# Reading a nanobody interface, swap by swap

The target is a SET domain-containing protein-lysine N-methyltransferase from Nitrospinota, possibly just one domain of it: MKLKEGDSLFDPMSRNNGEVTKIINHPNGKLVTIRWRVDDHLPHDTEHFYSKIVKSIKKGEIEHTPSSEN

The starting binder is a 123-residue nanobody: QVKLEESGGGSVQAGGSLRLSCAASGHIDSNKIMGWFRQVPGKEREGVARIHIGDGRTWYADSVRDRFTISQDNAKNTVYLQMNSLKLEDTAIYYCTLIDSIFSILLYDQGVWGQGTQVTVSS

Co-folded model of the target and the binder:
Amino acid sequence: MKLKEGDSLFDPMSRNNGEVTKIINHPNGKLVTIRWRVDDHLPHDTEHFYSKIVKSIKKGEIEHTPSSEN
Amino acid sequence: QVKLEESGGGSVQAGGSLRLSCAASGHIDSNKIMGWFRQVPGKEREGVARIHIGDGRTWYADSVRDRFTISQDNAKNTVYLQMNSLKLEDTAIYYCTLIDSIFSILLYDQGVWGQGTQVTVSS
Repeated sequence: MKLKEGDSLFDPMSRNNGEVTKIINHPNGKLVTIRWRVDDHLPHDTEHFYSKIVKSIKKGEIEHTPSSEN
Repeated sequence: QVKLEESGGGSVQAGGSLRLSCAASGHIDSNKIMGWFRQVPGKEREGVARIHIGDGRTWYADSVRDRFTISQDNAKNTVYLQMNSLKLEDTAIYYCTLIDSIFSILLYDQGVWGQGTQVTVSS
């Protein structure tokens, strides 16, 4: 599976809704910025290596919904 | 600052059972997720089981689903991991964790961690 900008992520334990807002290349791997929204809290951004996110999706910790854009 | 203390680790033969406990040093409010990670030396830590303190919802890794059960006793600020039908591959250091539920699992390394308890499964 491939992760791209505009994709949605969902963490069912925290009920956090995330959007992939940026993916950049770095010497040590792609870095992905996710904007999270949960309940009435202000959104917050986090940054992770691409591989960490993919591993969490494969483990079923995070649900991935590709954007409808092709 | 909340501190976590694991107990209940030890050695057991394959097919056996163990129950891990994780006691928190203070009150755990309903906006927390507690859980267990494990680590085999030389490998990355992996999530085992998690529980949302406020509503009791749980998550389990596929490798332990139907064998392990996470539960809570809020009066004692304690979370338990019942491990049944233990296999050799369950041998690891087991860490209790606590994180605020507003954060994704991707931030687990920024939560509170216990010192770990060794579980050894032998044939």

The target's site includes strand residues D11, N16, W36, T46 and H48, a helix carrying K52 and I53, and loops carrying M13, H41, E61 and I62. The nanobody meets it mainly through its CDR2 and CDR3 loops. Numbering is sequential along each chain, not an antibody scheme.

All structures and binding outcomes here are computed, not measured. Each mutant is made from, and compared with, the best binder so far, called the working design.

## 1. L107S

Is the L107S mutant a weaker or stronger partner for the target?

Prediction: Stronger, it appears, and it becomes the working design. In CDR3, leucine rests against the target's T46 and H48, which serine only grazes. Meanwhile the binder's S101 gains contact with the target's S14 and a backbone hydrogen bond to N16. A smaller side chain may let the loop settle better.

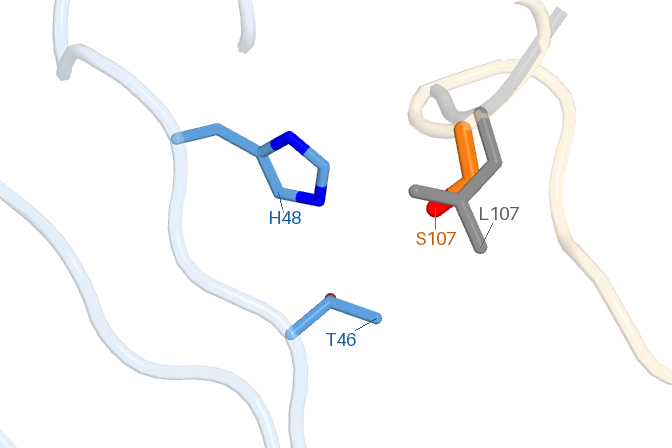
L107S beside the target's T46 and H48, with the old side chain gray, the new one orange and target residues blue. Here and below, any dashes link polar atoms that lie close in one sampled model; the text counts only contacts that most of the models share.

## 2. R57P

Should R57P be considered a downgrade from the working design?

Prediction: Yes, a downgrade. This CDR2 arginine hydrogen-bonds to the target's backbone at P12 and M13 and lies against M13 and R15. Proline cannot donate those bonds and hardly reaches the surface, which probably outweighs removing a like charge near R15.

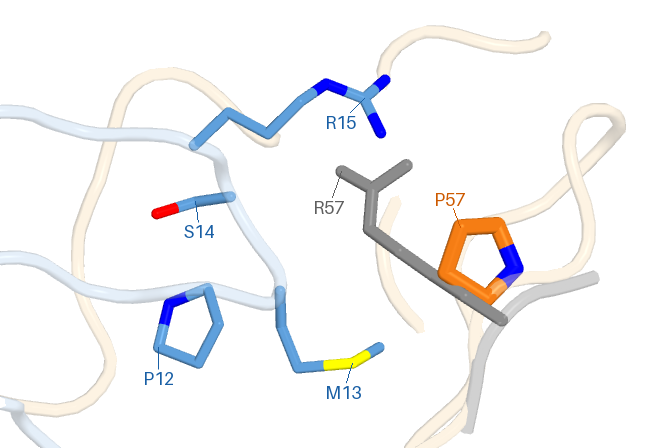
R57P beside the target's P12, M13, S14 and R15.

## 3. S107D, D109E and Q110P

Are S107D, D109E and Q110P together a gain or a loss for binding?

Prediction: Seemingly a large loss. In CDR3, D107 presses against the target's T46, while positions 109 and 110 make no lasting contact before or after. The binder's S101 and L106 lose backbone hydrogen bonds to the target's N16 and K52. The loop may be displaced, though no single swap can be blamed.

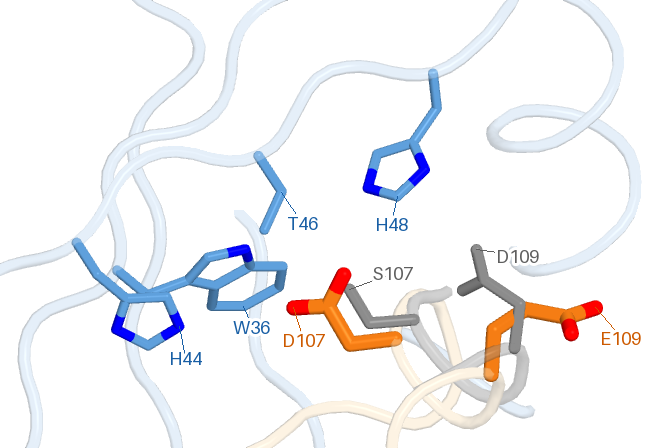
S107D and D109E with the target's W36, H44, T46 and H48.

## 4. I33F and L106F

With I33F and L106F, is the nanobody a tighter or a looser binder?

Prediction: Far looser, with no reliable pose. In the working design, CDR1's I33 lies against the target's M13 and S14, and CDR3's L106 nestles among W36, H48, K52 and I53. Either aromatic ring might crowd its site.

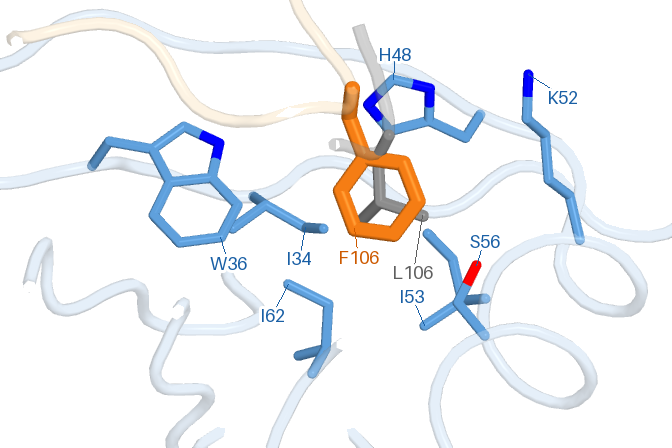
L106F among target residues including W36, H48, K52 and I53.

## 5. R50Y, S101R and I102V

How do R50Y, S101R and I102V change binding?

Prediction: They erode it. CDR2's position 50 trades the target's M13 for a hydrogen bond to E61. In CDR3, R101 adds a salt bridge to the target's D39, and V102 adds a backbone hydrogen bond to H44. The binder's L106 stops leaning on the target's K52, but the contacts offer no clear explanation.

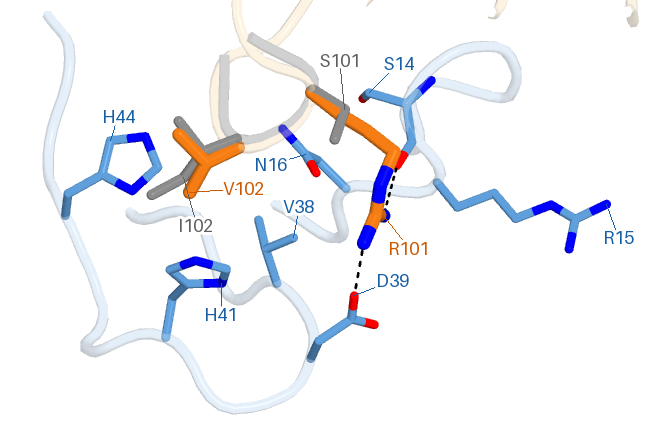
I102V and S101R near the target's S14, N16, D39, H41 and H44.

## 6. I102L

Would I102L help or hurt the interaction?

Prediction: Neither, really, so the working design stands. Both isomers touch the target's H41 and bond to N16 through the backbone, so side-chain branching seems to matter little here.

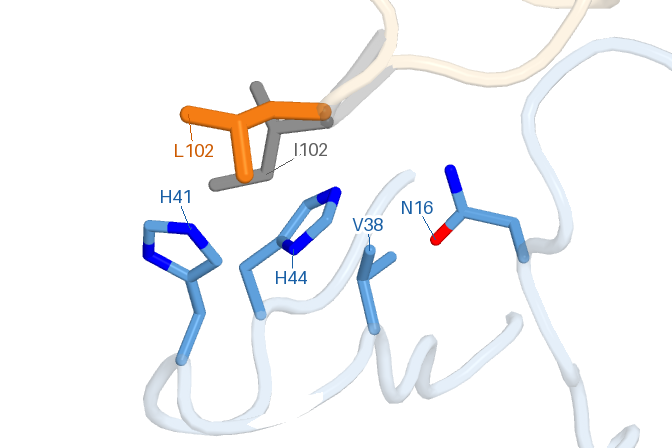
I102L beside the target's N16, V38, H41 and H44.

## 7. R50L

Does R50L make a weaker or stronger partner?

Prediction: Weaker, it appears. Leucine rests on the target's M13 just as arginine does, so the contacts leave this unexplained. The lost positive charge may matter near the target's acidic residues.

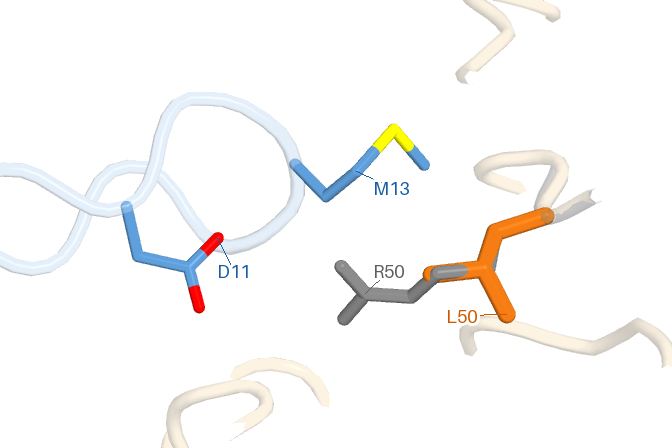
R50L near the target's D11 and M13.

## 8. L106F

Is L106F on its own a downgrade?

Prediction: Yes. Phenylalanine keeps leucine's neighbors and also reaches the target's I34, S56 and I62, but the backbone hydrogen bond to K52 disappears. The ring may fit this largely hydrophobic pocket only by shifting the binder's backbone.

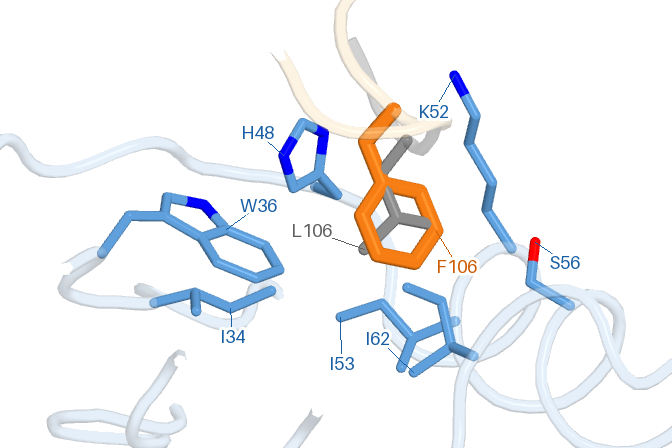
L106F among the target's I34, W36, H48, K52, I53, S56 and I62.

## 9. I99W

Is I99W a gain or a loss?

Prediction: Seemingly a wash, and it is not kept. Neither residue at this CDR3 position holds a target contact. The binder's R50 moves from the target's M13 to a salt bridge with E61, and the binder's F103 meets the target's H44, without net benefit.

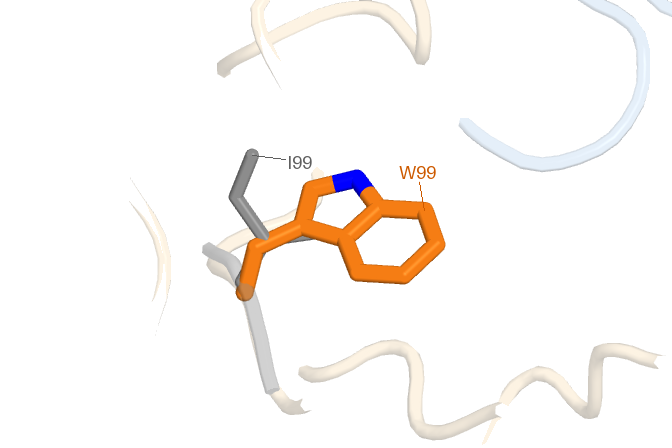
I99W, with no target residue close enough to draw.

## 10. I99F and D109E

Do I99F and D109E give a tighter or a looser binder?

Prediction: Tighter, and both enter the working design. Position 99 still sits clear of the target, but the longer E109 forms a salt bridge with the target's K52 that aspartate did not. The binder's R50 again leaves the target's M13 for E61, and S101 loses its bond to the target's N16. The K52 bridge is a plausible contributor, though neither swap is tested alone.

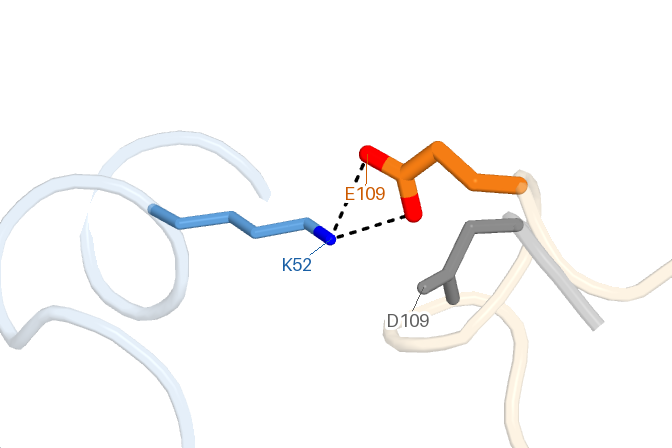
D109E beside the target's K52.

## 11. W59Y and S104L

What do W59Y and S104L do to binding?

Prediction: They erode it severely, leaving no dependable pose. CDR2's W59 normally covers the target's M13 and E61, while CDR3's S104 tucks against D11 and W36. Tyrosine offers less surface, and leucine may be too bulky beside D11. Either could be responsible.

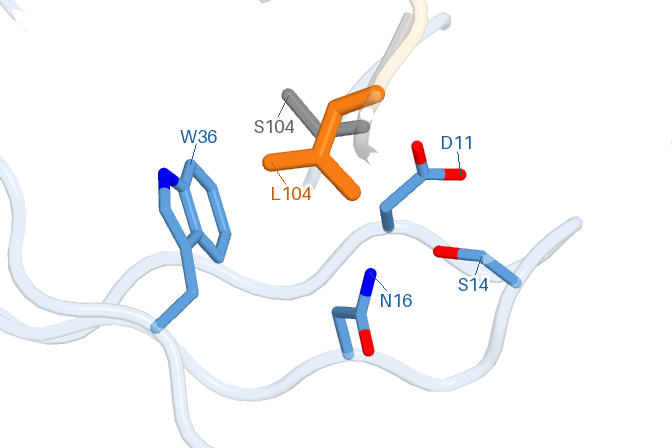
S104L near the target's D11, S14, N16 and W36.

## 12. L106I

Would L106I help or hurt?

Prediction: Hurt, and greatly. Isoleucine keeps the target's W36, H48 and I62 and the bond to K52, but misses I53. The binder's I105 also slips off the target's I62, and hydrogen bonds gained by S101 and S104 do not compensate. Branching close to the backbone seems to suit this pocket poorly.

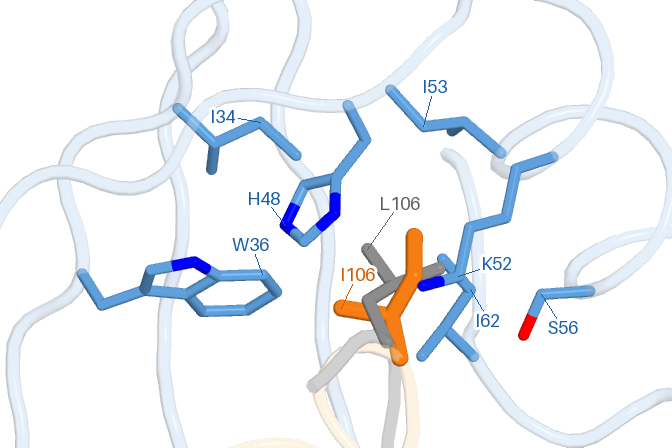
L106I among target residues including W36, H48, I53 and I62.

## 13. I102L and S107Y

Do I102L and S107Y make a weaker or stronger partner?

Prediction: Much weaker, it appears. L102 loses isoleucine's contact with the target's V38, and Y107 presses on T46, which serine only brushes. Since I102L was neutral in an earlier background, suspicion falls on the bulky tyrosine.

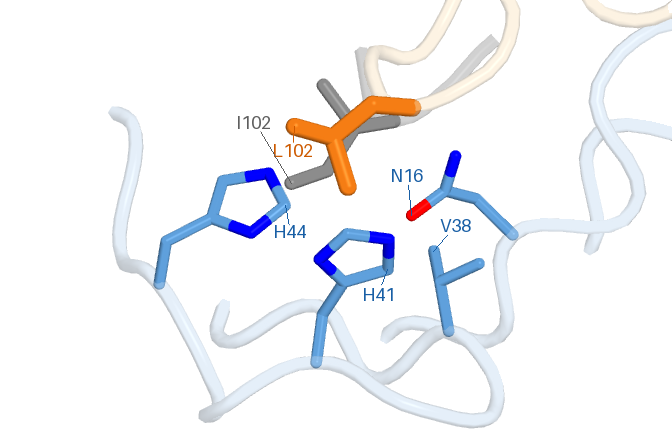
I102L beside the target's N16, V38, H41 and H44.

## 14. I102F, S104T and Y108I

Do I102F, S104T and Y108I amount to a downgrade?

Prediction: No, an upgrade, and all three CDR3 swaps join the working design. F102 adds the target's H44 to V38 and H41, and T104 adds N16 to D11 and W36. I108 gives up tyrosine's contact with the target's K52, while the binder's S101 regains its bond to N16. A closer fit at 102 and 104 may help, but the credit cannot be divided.

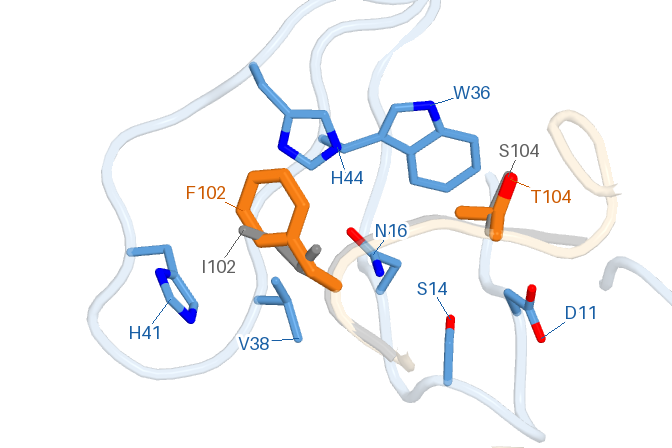
I102F and S104T with target residues including D11, N16, W36, V38, H41 and H44.

## 15. I105V and S107L

Are I105V and S107L a gain or a loss?

Prediction: Seemingly a large loss. Shortening CDR3's I105 keeps the target's I62 but forfeits E61, and L107 returns to T46 and H48. The binder's T104 trades its snug fit against the target's D11 and N16 for a hydrogen bond to D11. Renewed bulk at 107 fits the earlier pattern, though valine may share the blame.

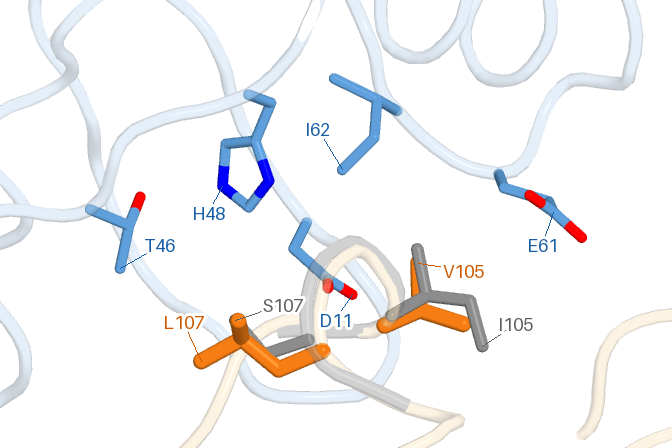
I105V and S107L with the target's D11, T46, H48, E61 and I62.

## 16. R50Q

Is the R50Q mutant a tighter or a looser binder?

Prediction: Far looser, and no trustworthy pose emerges. Arginine lies along the target's E61 and forms a salt bridge with it. Shorter, neutral glutamine cannot supply that charge pairing, a likely reason.

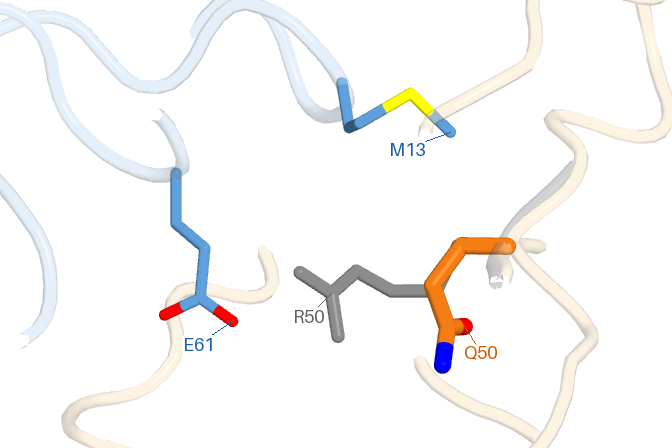
R50Q, laid onto the earlier design's pose, near the target's M13 and E61.

## 17. Q110L

How does Q110L change binding?

Prediction: It leaves binding about as is, and is not adopted. Neither side chain at this CDR3 position engages the target steadily, so the added hydrophobic surface seems to have nothing to cover.

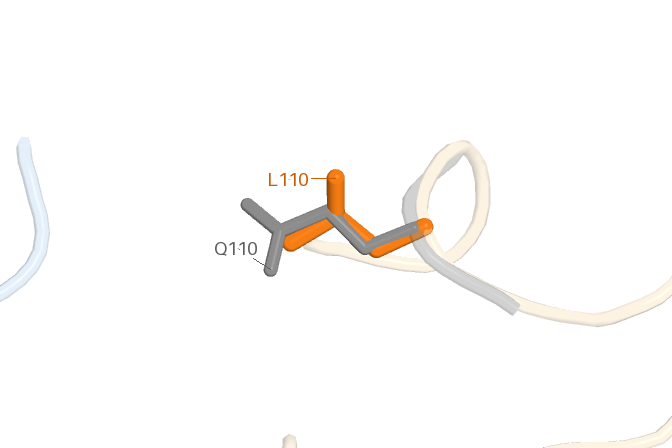
Q110L, with no target residue close enough to draw.

## 18. H52M and F102Q

Would H52M and F102Q help or hurt?

Prediction: Hurt. CDR2's position 52 only skims the target's M13 either way. Q102 retains the backbone bond to the target's N16 but loses V38, H41 and H44. That lost packing is the likelier cause, although the swaps come together.

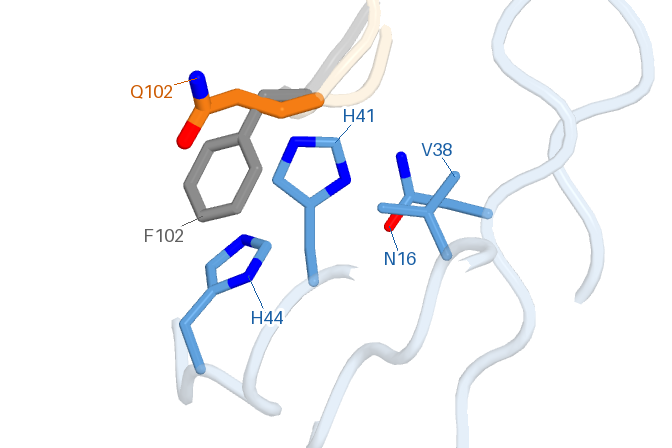
F102Q beside the target's N16, V38, H41 and H44.

## 19. R50K and S107L

Do R50K and S107L make a weaker or stronger partner?

Prediction: Much weaker, it appears. Lysine preserves the salt bridge to the target's E61 but no longer lies along it, and L107 presses against the target's H48. Either change could account for the drop.

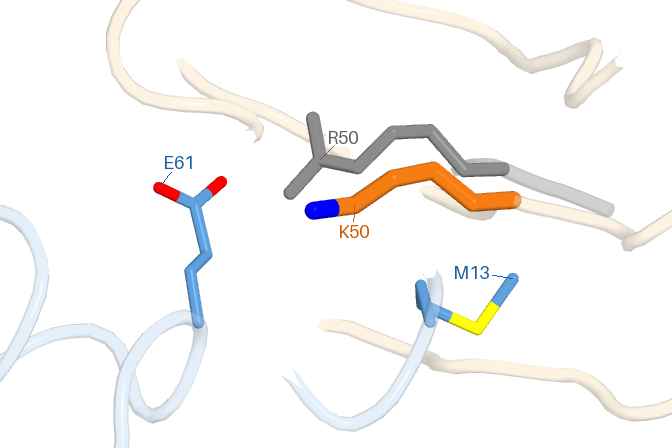
R50K near the target's M13 and E61.

## What does this target want from a binder?

The best design is mutant 14, carrying I99F, I102F, S104T, L107S, Y108I and D109E. It is predicted to bind far better than the start, with a confidently modelled interface.

Its sequence is: QVKLEESGGGSVQAGGSLRLSCAASGHIDSNKIMGWFRQVPGKEREGVARIHIGDGRTWYADSVRDRFTISQDNAKNTVYLQMNSLKLEDTAIYYCTLFDSFFTILSIEQGVWGQGTQVTVSS

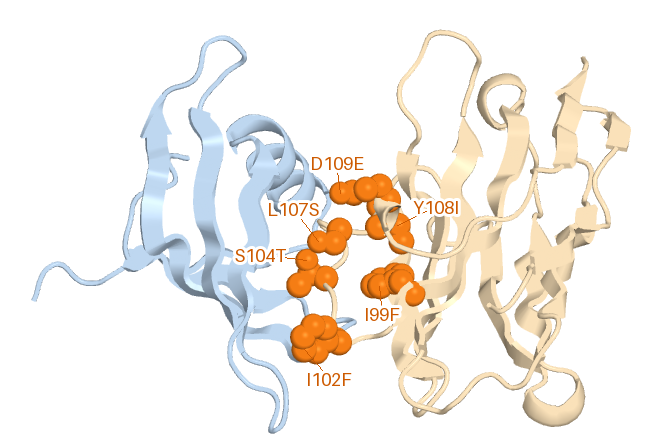
The final complex, with the target pale blue, the binder pale orange and side chains that differ from the start as orange spheres.

The predictions favor a CDR3 that combines close packing with backbone hydrogen bonds to the target's D11, N16 and K52. Leucine suits binder position 106, in the pocket lined by the target's W36, H48, I53 and I62. With less certainty, since these swaps come in groups, they favor phenylalanine at 102 against the target's H41 and H44, a small hydroxyl side chain at 104, isoleucine at 105 and glutamate at 109 opposite the target's K52.

In CDR2, they favor arginine at 50, facing the target's E61, and at 57, bonding to the backbone of P12 and M13. The binder's I33 and W59 also cover the target's M13, though neither is tested alone.

The predictions argue against anything larger than serine at 107, a ring or isoleucine at 106, and loss of the charge at 50. Extra contacts are not enough in themselves, and hydrophobic swaps at 99 or 110, clear of the target, bring no computed gain on their own.